User: The target is a 4Fe-4S ferredoxin-type domain-containing protein: MKMAKYKLQADVKKCIGCHSCEIACKQEFHLPVGPMPIRVVKIGPRMINGGLRTDYVPVFCKHCEDAPCIRACPEHALYKRPDGIVMVNKEKCIGCQLCIDACPINAPQFNPELGKIELCNLCAHRIEKGEKPLCVLVCPARCLYFGETTEVNKKMQEIKVKDVFNFK

The starting nanobody is: QVQLQESGGGLVQAGGSLRLSCAASGRTDSIKRVAWFRQTPGKEREFVAAIYWTSGNPLYADSVKGRLTISRGNAKNTVSLQMNVLKPDDTAVYYCAALALPGHLPSLYWGQGTQVTVSS

Predicted structure:
Amino acid sequence: MKMAKYKLQADVKKCIGCHSCEIACKQEFHLPVGPMPIRVVKIGPRMINGGLRTDYVPVFCKHCEDAPCIRACPEHALYKRPDGIVMVNKEKCIGCQLCIDACPINAPQFNPELGKIELCNLCAHRIEKGEKPLCVLVCPARCLYFGETTEVNKKMQEIKVKDVFNFK
Amino acid sequence: QVQLQESGGGLVQAGGSLRLSCAASGRTDSIKRVAWFRQTPGKEREFVAAIYWTSGNPLYADSVKGRLTISRGNAKNTVSLQMNVLKPDDTAVYYCAALALPGHLPSLYWGQGTQVTVSS
């Protein structure tokens, strides 16, 4: 099984819930009210260790190796590029929304103006020019990491180790 | 491991009605959603309607909104498509499909289709 070339990953503990990533993404792709290829989910408030806590989770397509959305698409509108990025061929998409239900995190989103599915594509038009995804650039908390998969995995492991051992 | 069988197709005059049924068997506990599609020879397949298996919440294509009603059928493990005010343009083979989530890999299962012919 071949590892995807690129990875986008969130350090959830850093997310401040500002929704800048959502807005930047919608503006870049000219999306109407509704579909958000990256969306921030609020969890809480809840009681943890005697304190009230609210967490924010950026949710976006993980470009899975064995993508459930591709398996569910009756028209094969969802496909994987050689670099592992999952894309939507909107000419083939018939708007049945089965892919949304197949995805465990509901990453595909319905665009009611087009009658088609929207999905994070890691800003393919930008990364092909050597630029970063817009959601990464606008995040004030710097909680989104993008790059080659091995480099992102290494960075996330460093973050996890620092947390476990309480490095400052 | 879900099997689907459509029924209820046939010949009907324009303005008439038909009720299609989709009966599911096998691992029906794994079904999340059932959808109807239709295809006219020489044309691409068209989404018609879908329903959530457990909640019964429907979704319709814009082209059929107001004329077709999808619902859970009266018989166990069935889905119905009530088709009213039929037009010659509704002539097609109608297929049901089930999105099943058996464990970690979703699968889409298809029925064999039922012919609907609307004469003018």

How does it sit?

Expert: Every structure and effect here is a computed prediction, unconfirmed by experiment. Numbering is sequential along each chain, not an antibody scheme.

The binder's CDR3 lies against the target's helical Pro68, Arg71, Leu98 and Ala102, while CDR1 and CDR2 meet the target's Asp101. Framework residues Phe37, Phe47 and Trp110 cover the target's loop residues Pro74, Ile94 and Cys96, and the binder's Arg45 forms a salt bridge with Glu75.

User: Take L59R/L99K. The binder's Leu59 touches the target's Gln97, and Leu99 touches Leu98, Asp101 and Ala102. What happens?

Expert: This candidate scores far below the start, with no reliable pose. Lysine may bring charge into a largely nonpolar spot, but either mutation could be responsible.

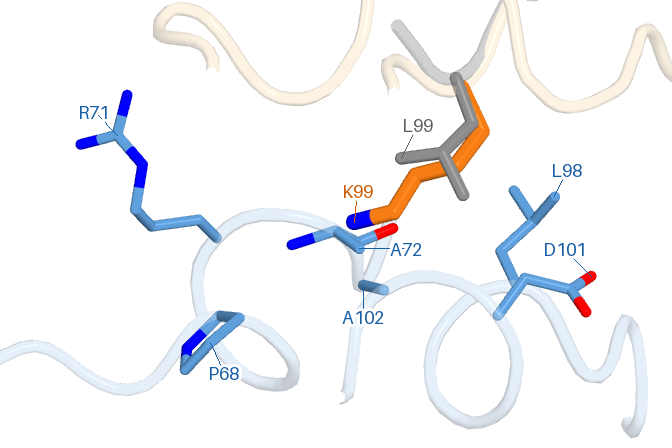
L99K overlaid on the parent pose near the target's Leu98, Asp101 and Ala102, with the old side chain gray, the new one orange and target residues blue. Only one of the repeated predictions is pictured each time, with dashes for its possible hydrogen bonds; a bond that most other predictions lack is treated as absent in the text.

User: And L99M alone, at that same contact?

Expert: It is predicted to impair binding severely, and the placement becomes uncertain. Methionine is also hydrophobic, so leucine's branched shape probably matters.

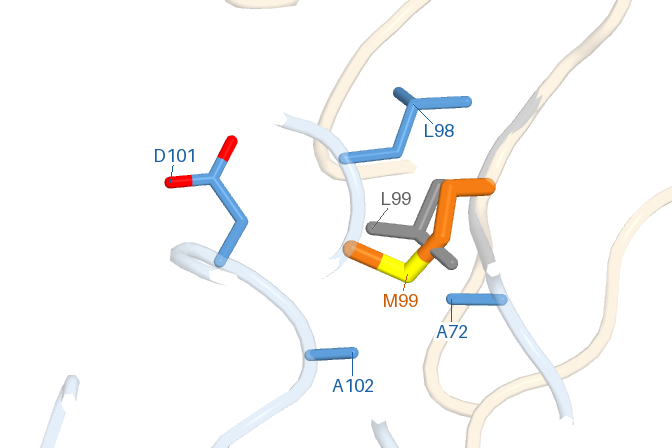
L99M beside the target's Leu98, Asp101 and Ala102.

User: What about Y52N/P106D/L108I? The binder's Tyr52 hydrogen-bonds to the target's Asp101, and Leu108 touches Pro74 and Leu98. Pro106 touches Pro68 and Ala102, its backbone hydrogen-bonding to Arg71.

Expert: The predicted effect is strongly negative. No dependable pose emerges, and this candidate cannot separate the mutations' effects.

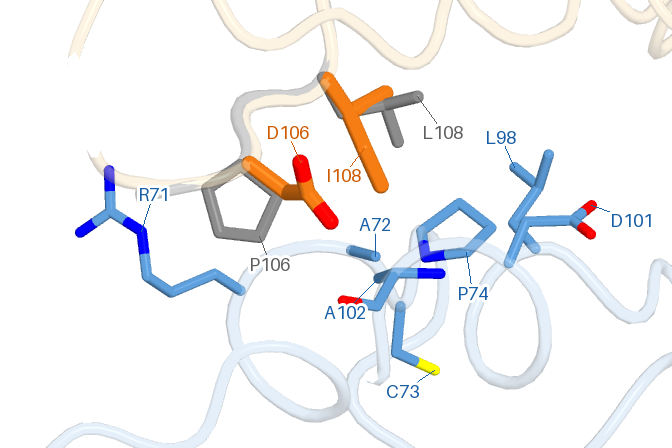
L108I and P106D overlaid on the parent pose near the target's Arg71, Pro74, Leu98 and Ala102.

User: L59I/L99E/L105M changes the binder's Leu59 and Leu99 again, plus Leu105, which rests on the target's Arg71. How does it fare?

Expert: It is computed to be highly unfavorable, with no settled pose. Glutamate at 99 could be repelled by the target's Asp101, though a poor fit would also explain it.

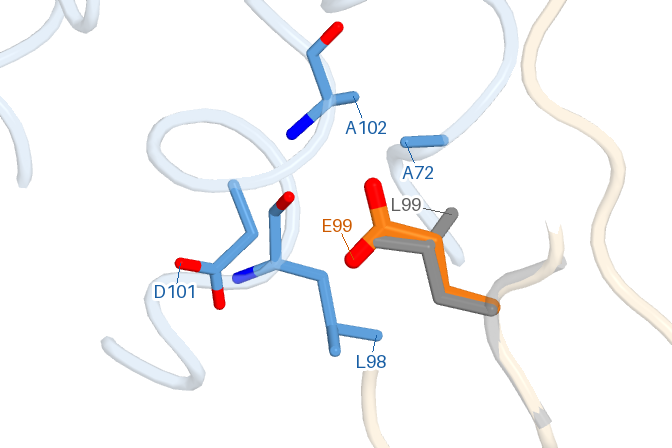
L99E overlaid on the parent pose beside the target's Leu98, Asp101 and Ala102.

User: In P102D/S107D, the binder's Pro102 has no lasting contact, and Ser107 hydrogen-bonds to the target's Arg71. What follows?

Expert: This candidate scores above the start and becomes the parent sequence. The binder's Asp107 forms a salt bridge with Arg71, while its Asp102 makes no stable contact. The charge pairing likely helps, although neither mutation is tested alone.

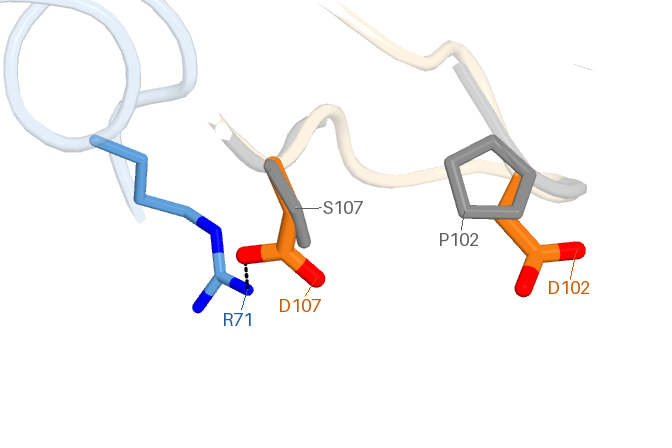
S107D and P102D with the target's Arg71.

User: Consider R33L/L105V/D107I. The binder's Arg33 touches the target's Leu98 and pairs with Asp101, Leu105 now touches Asp66 and Arg71, and Asp107 pairs with Arg71.

Expert: It scores far below the parent sequence and has no trustworthy pose. Replacing salt-bridge partners with nonpolar side chains plausibly leaves the target's charges unsatisfied.

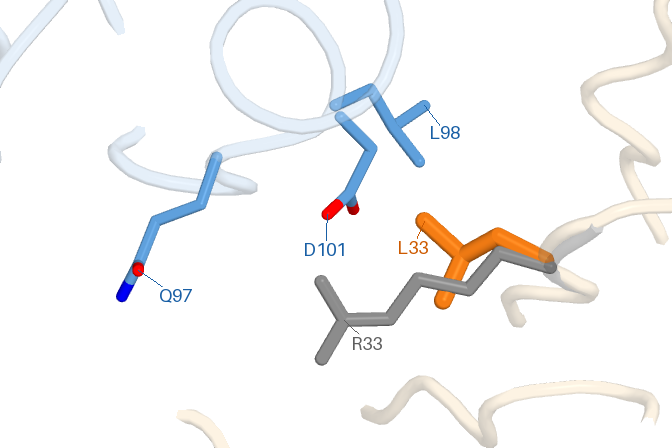
R33L overlaid on the parent pose near the target's Gln97, Leu98 and Asp101.

User: What does N57T do? The binder's Asn57, in CDR2, has no persistent target contact.

Expert: It is predicted to improve binding and joins the parent sequence. Thr57 has no regular contact either, so the contacts do not explain the gain.

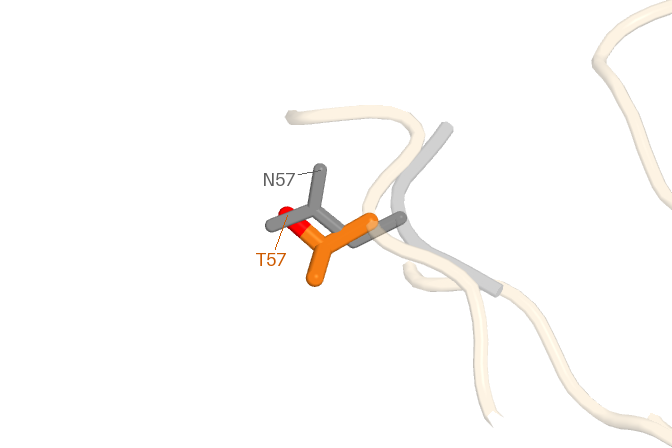
N57T, with no target residue close enough to draw.

User: How about K32N/R33Q/P106S? The binder's Lys32 and Arg33 meet the target's Asp101, Arg33 also touches Leu98, and Pro106 contacts Pro68, Arg71 and Ala102.

Expert: The combination is computed to be very unfavorable, leaving the pose unresolved. Losing positive charge beside Asp101 may contribute, as may serine at 106.

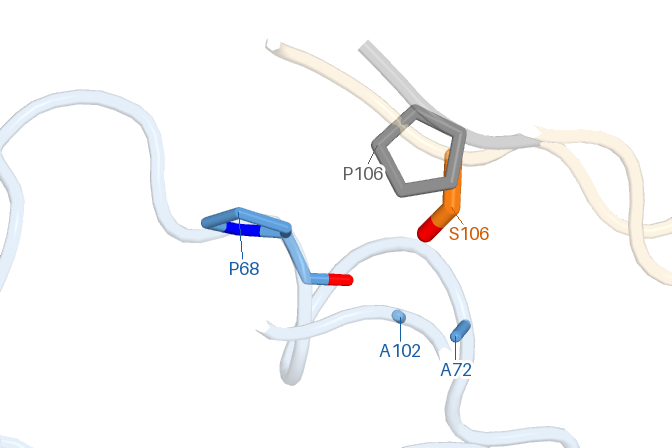
P106S overlaid on the parent pose near the target's Pro68, Ala72 and Ala102.

User: And P106D by itself, changing only that proline?

Expert: Its predicted effect is sharply negative, with no credible pose. Aspartate probably suits the nonpolar surface of the target's Pro68 and Ala102 poorly.

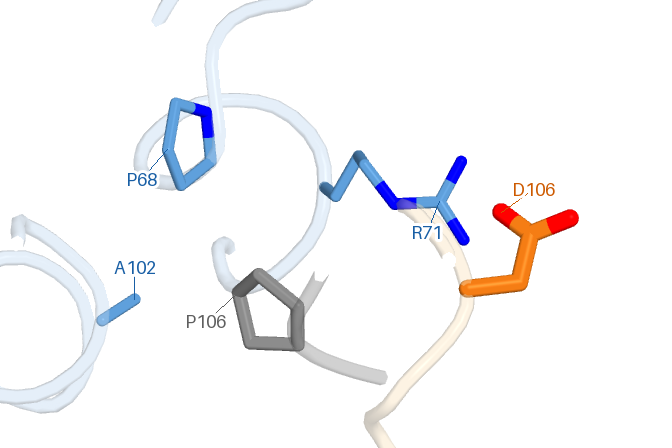
P106D overlaid on the parent pose near the target's Pro68, Arg71 and Ala102.

User: L59T/L105D/P106W alters the binder's Leu59 on the target's Gln97, Leu105 on Asp66 and Arg71, and Pro106 on Pro68, Arg71 and Ala102. What is predicted?

Expert: It scores far below the parent sequence, without a clear placement. The binder's Asp105 might be repelled by the target's Asp66, but the other mutations could matter too.

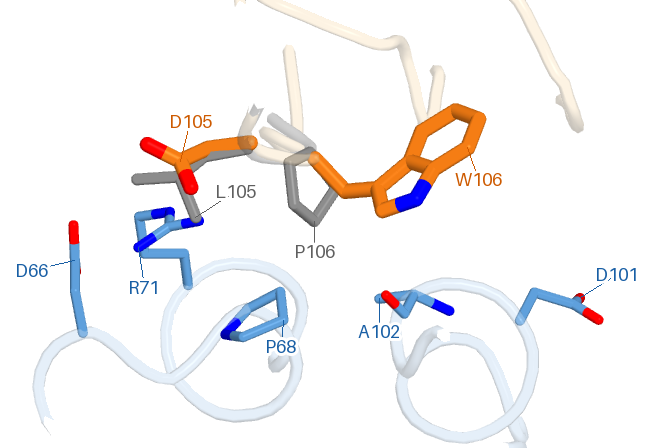
P106W and L105D near the target's Asp66, Pro68, Arg71 and Ala102.

User: What about L108I alone, where the binder's leucine touches the target's Pro74 and Leu98?

Expert: It is predicted to impair binding greatly, and no firm pose is found. Isoleucine is the same size but branches nearer the backbone, suggesting that this site selects for shape.

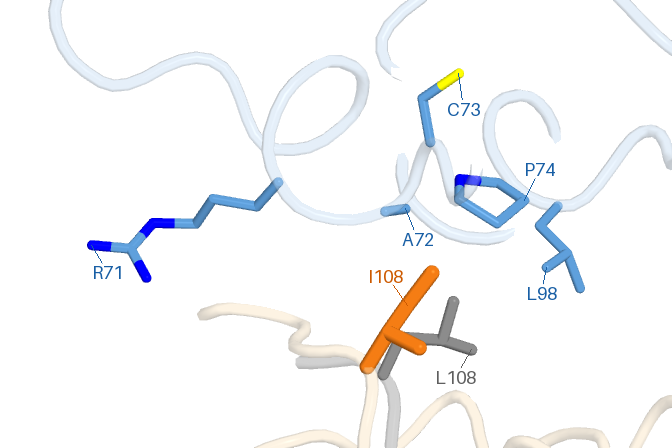
L108I beside the target's Ala72, Pro74 and Leu98.

User: K32H/P106L/L108I changes those same binder residues at 106 and 108, along with Lys32 on the target's Asp101. What happens?

Expert: It is computed to be strongly unfavorable, and the pose is uncertain. L108I alone could account for that, so little can be inferred about the others.

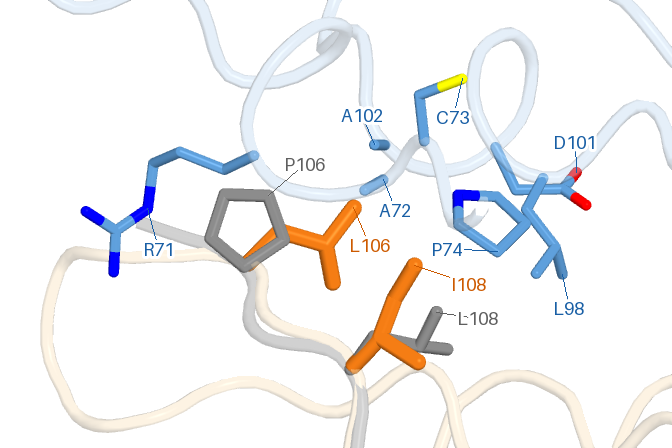
P106L and L108I overlaid on the parent pose near the target's Arg71, Pro74, Leu98 and Ala102.

User: In S55D/H104T/P106Y, the binder's Ser55 and His104 lack stable contacts, while Pro106 contacts the target's Pro68, Arg71 and Ala102. How does it compare?

Expert: The predicted effect is positive, and all three mutations enter the parent sequence. Tyr106 keeps only the Ala102 contact, while Asp55 and Thr104 make no lasting ones. Elsewhere, the binder's Asp102 gains a salt bridge with the target's Arg71, its Leu105 reaches Pro68, and its Ala35 meets Leu98. CDR3 may be settling differently, though no single mutation can be credited.

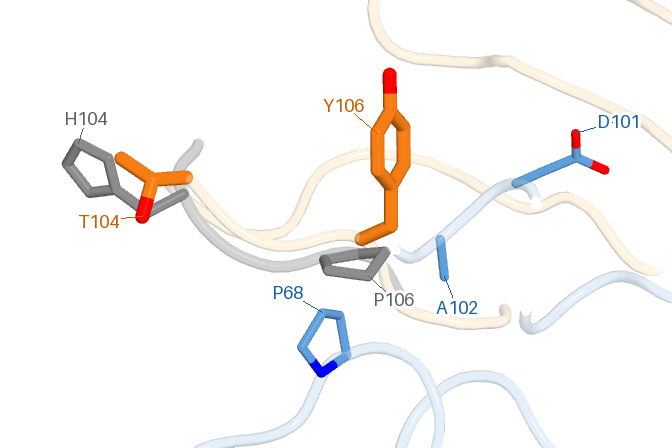
P106Y and H104T near the target's Pro68, Asp101 and Ala102.

User: And R33I/Y52H/L105Y? The binder's Arg33 pairs with the target's Asp101, Tyr52 lies against it with a hydrogen bond, and Leu105 touches Asp66, Pro68 and Arg71.

Expert: This candidate scores far below the parent sequence. Ile33 touches Leu98 and Asp101 without a salt bridge, His52 keeps only the hydrogen bond, and Tyr105 retains Asp66 and Pro68 but loses Arg71. The binder also loses Asp102's salt bridge, Asp107's packing against Arg71 and Ala35's contact with Leu98. Weaker charge pairing is a likely cause.

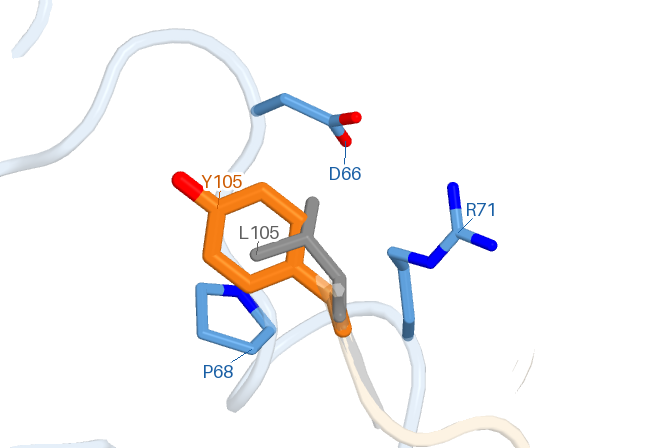
L105Y beside the target's Asp66, Pro68 and Arg71.

User: What does L108H do, where the binder's leucine now touches the target's Ala72, Pro74 and Leu98?

Expert: Its predicted effect is heavily negative, with no reliable pose. A flat, polar ring probably fits this hydrophobic hollow poorly, consistent with the shape preference seen with isoleucine.

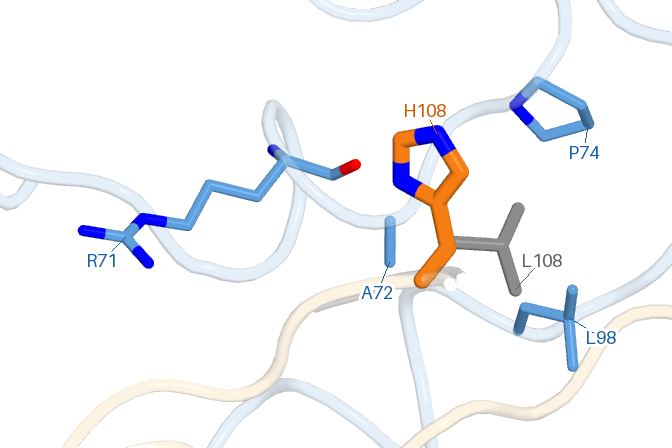
L108H overlaid on the parent pose near the target's Ala72, Pro74 and Leu98.

User: Which design is best overall?

Expert: The one carrying S55D/N57T/P102D/H104T/P106Y/S107D, which scores far above the start and has a confidently predicted interface: QVQLQESGGGLVQAGGSLRLSCAASGRTDSIKRVAWFRQTPGKEREFVAAIYWTDGTPLYADSVKGRLTISRGNAKNTVSLQMNVLKPDDTAVYYCAALALDGTLYDLYWGQGTQVTVSS

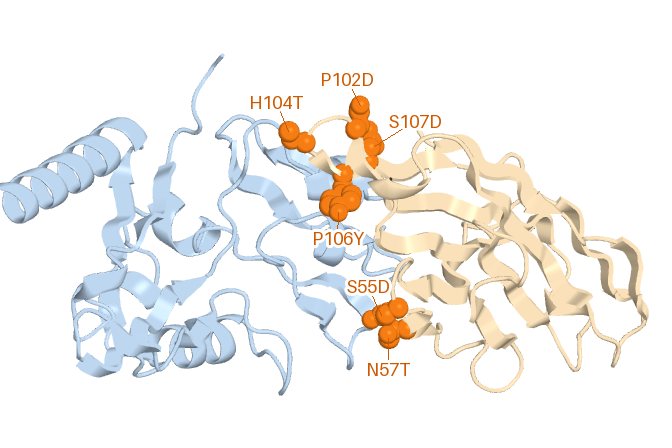
The final complex, with the target pale blue, the binder pale orange and side chains that differ from the start as orange spheres.

User: What does this target want from a binder?

Expert: The predictions favor a closely fitted hydrophobic center flanked by complementary charges. The clearest preferences are leucine at binder position 99, against the target's Asp101 and Ala102, and at 108, against Ala72, Pro74 and Leu98. Even similar side chains are disfavored at both.

Acids at binder positions 102 and 107 suit the target's Arg71, while the binder's Lys32, Arg33 and Tyr52 suit Asp101, although that evidence comes from combined mutations, as does the case for Leu59 and Leu105. Position 106 accommodates proline or, in the best design, tyrosine, and threonine is favored at 57. The framework aromatics and Arg45 keep their contacts but are untested.

The predictions argue against reshaping the leucines at 99 and 108, placing aspartate at 106, or removing the charged partners of the target's Arg71 and Asp101.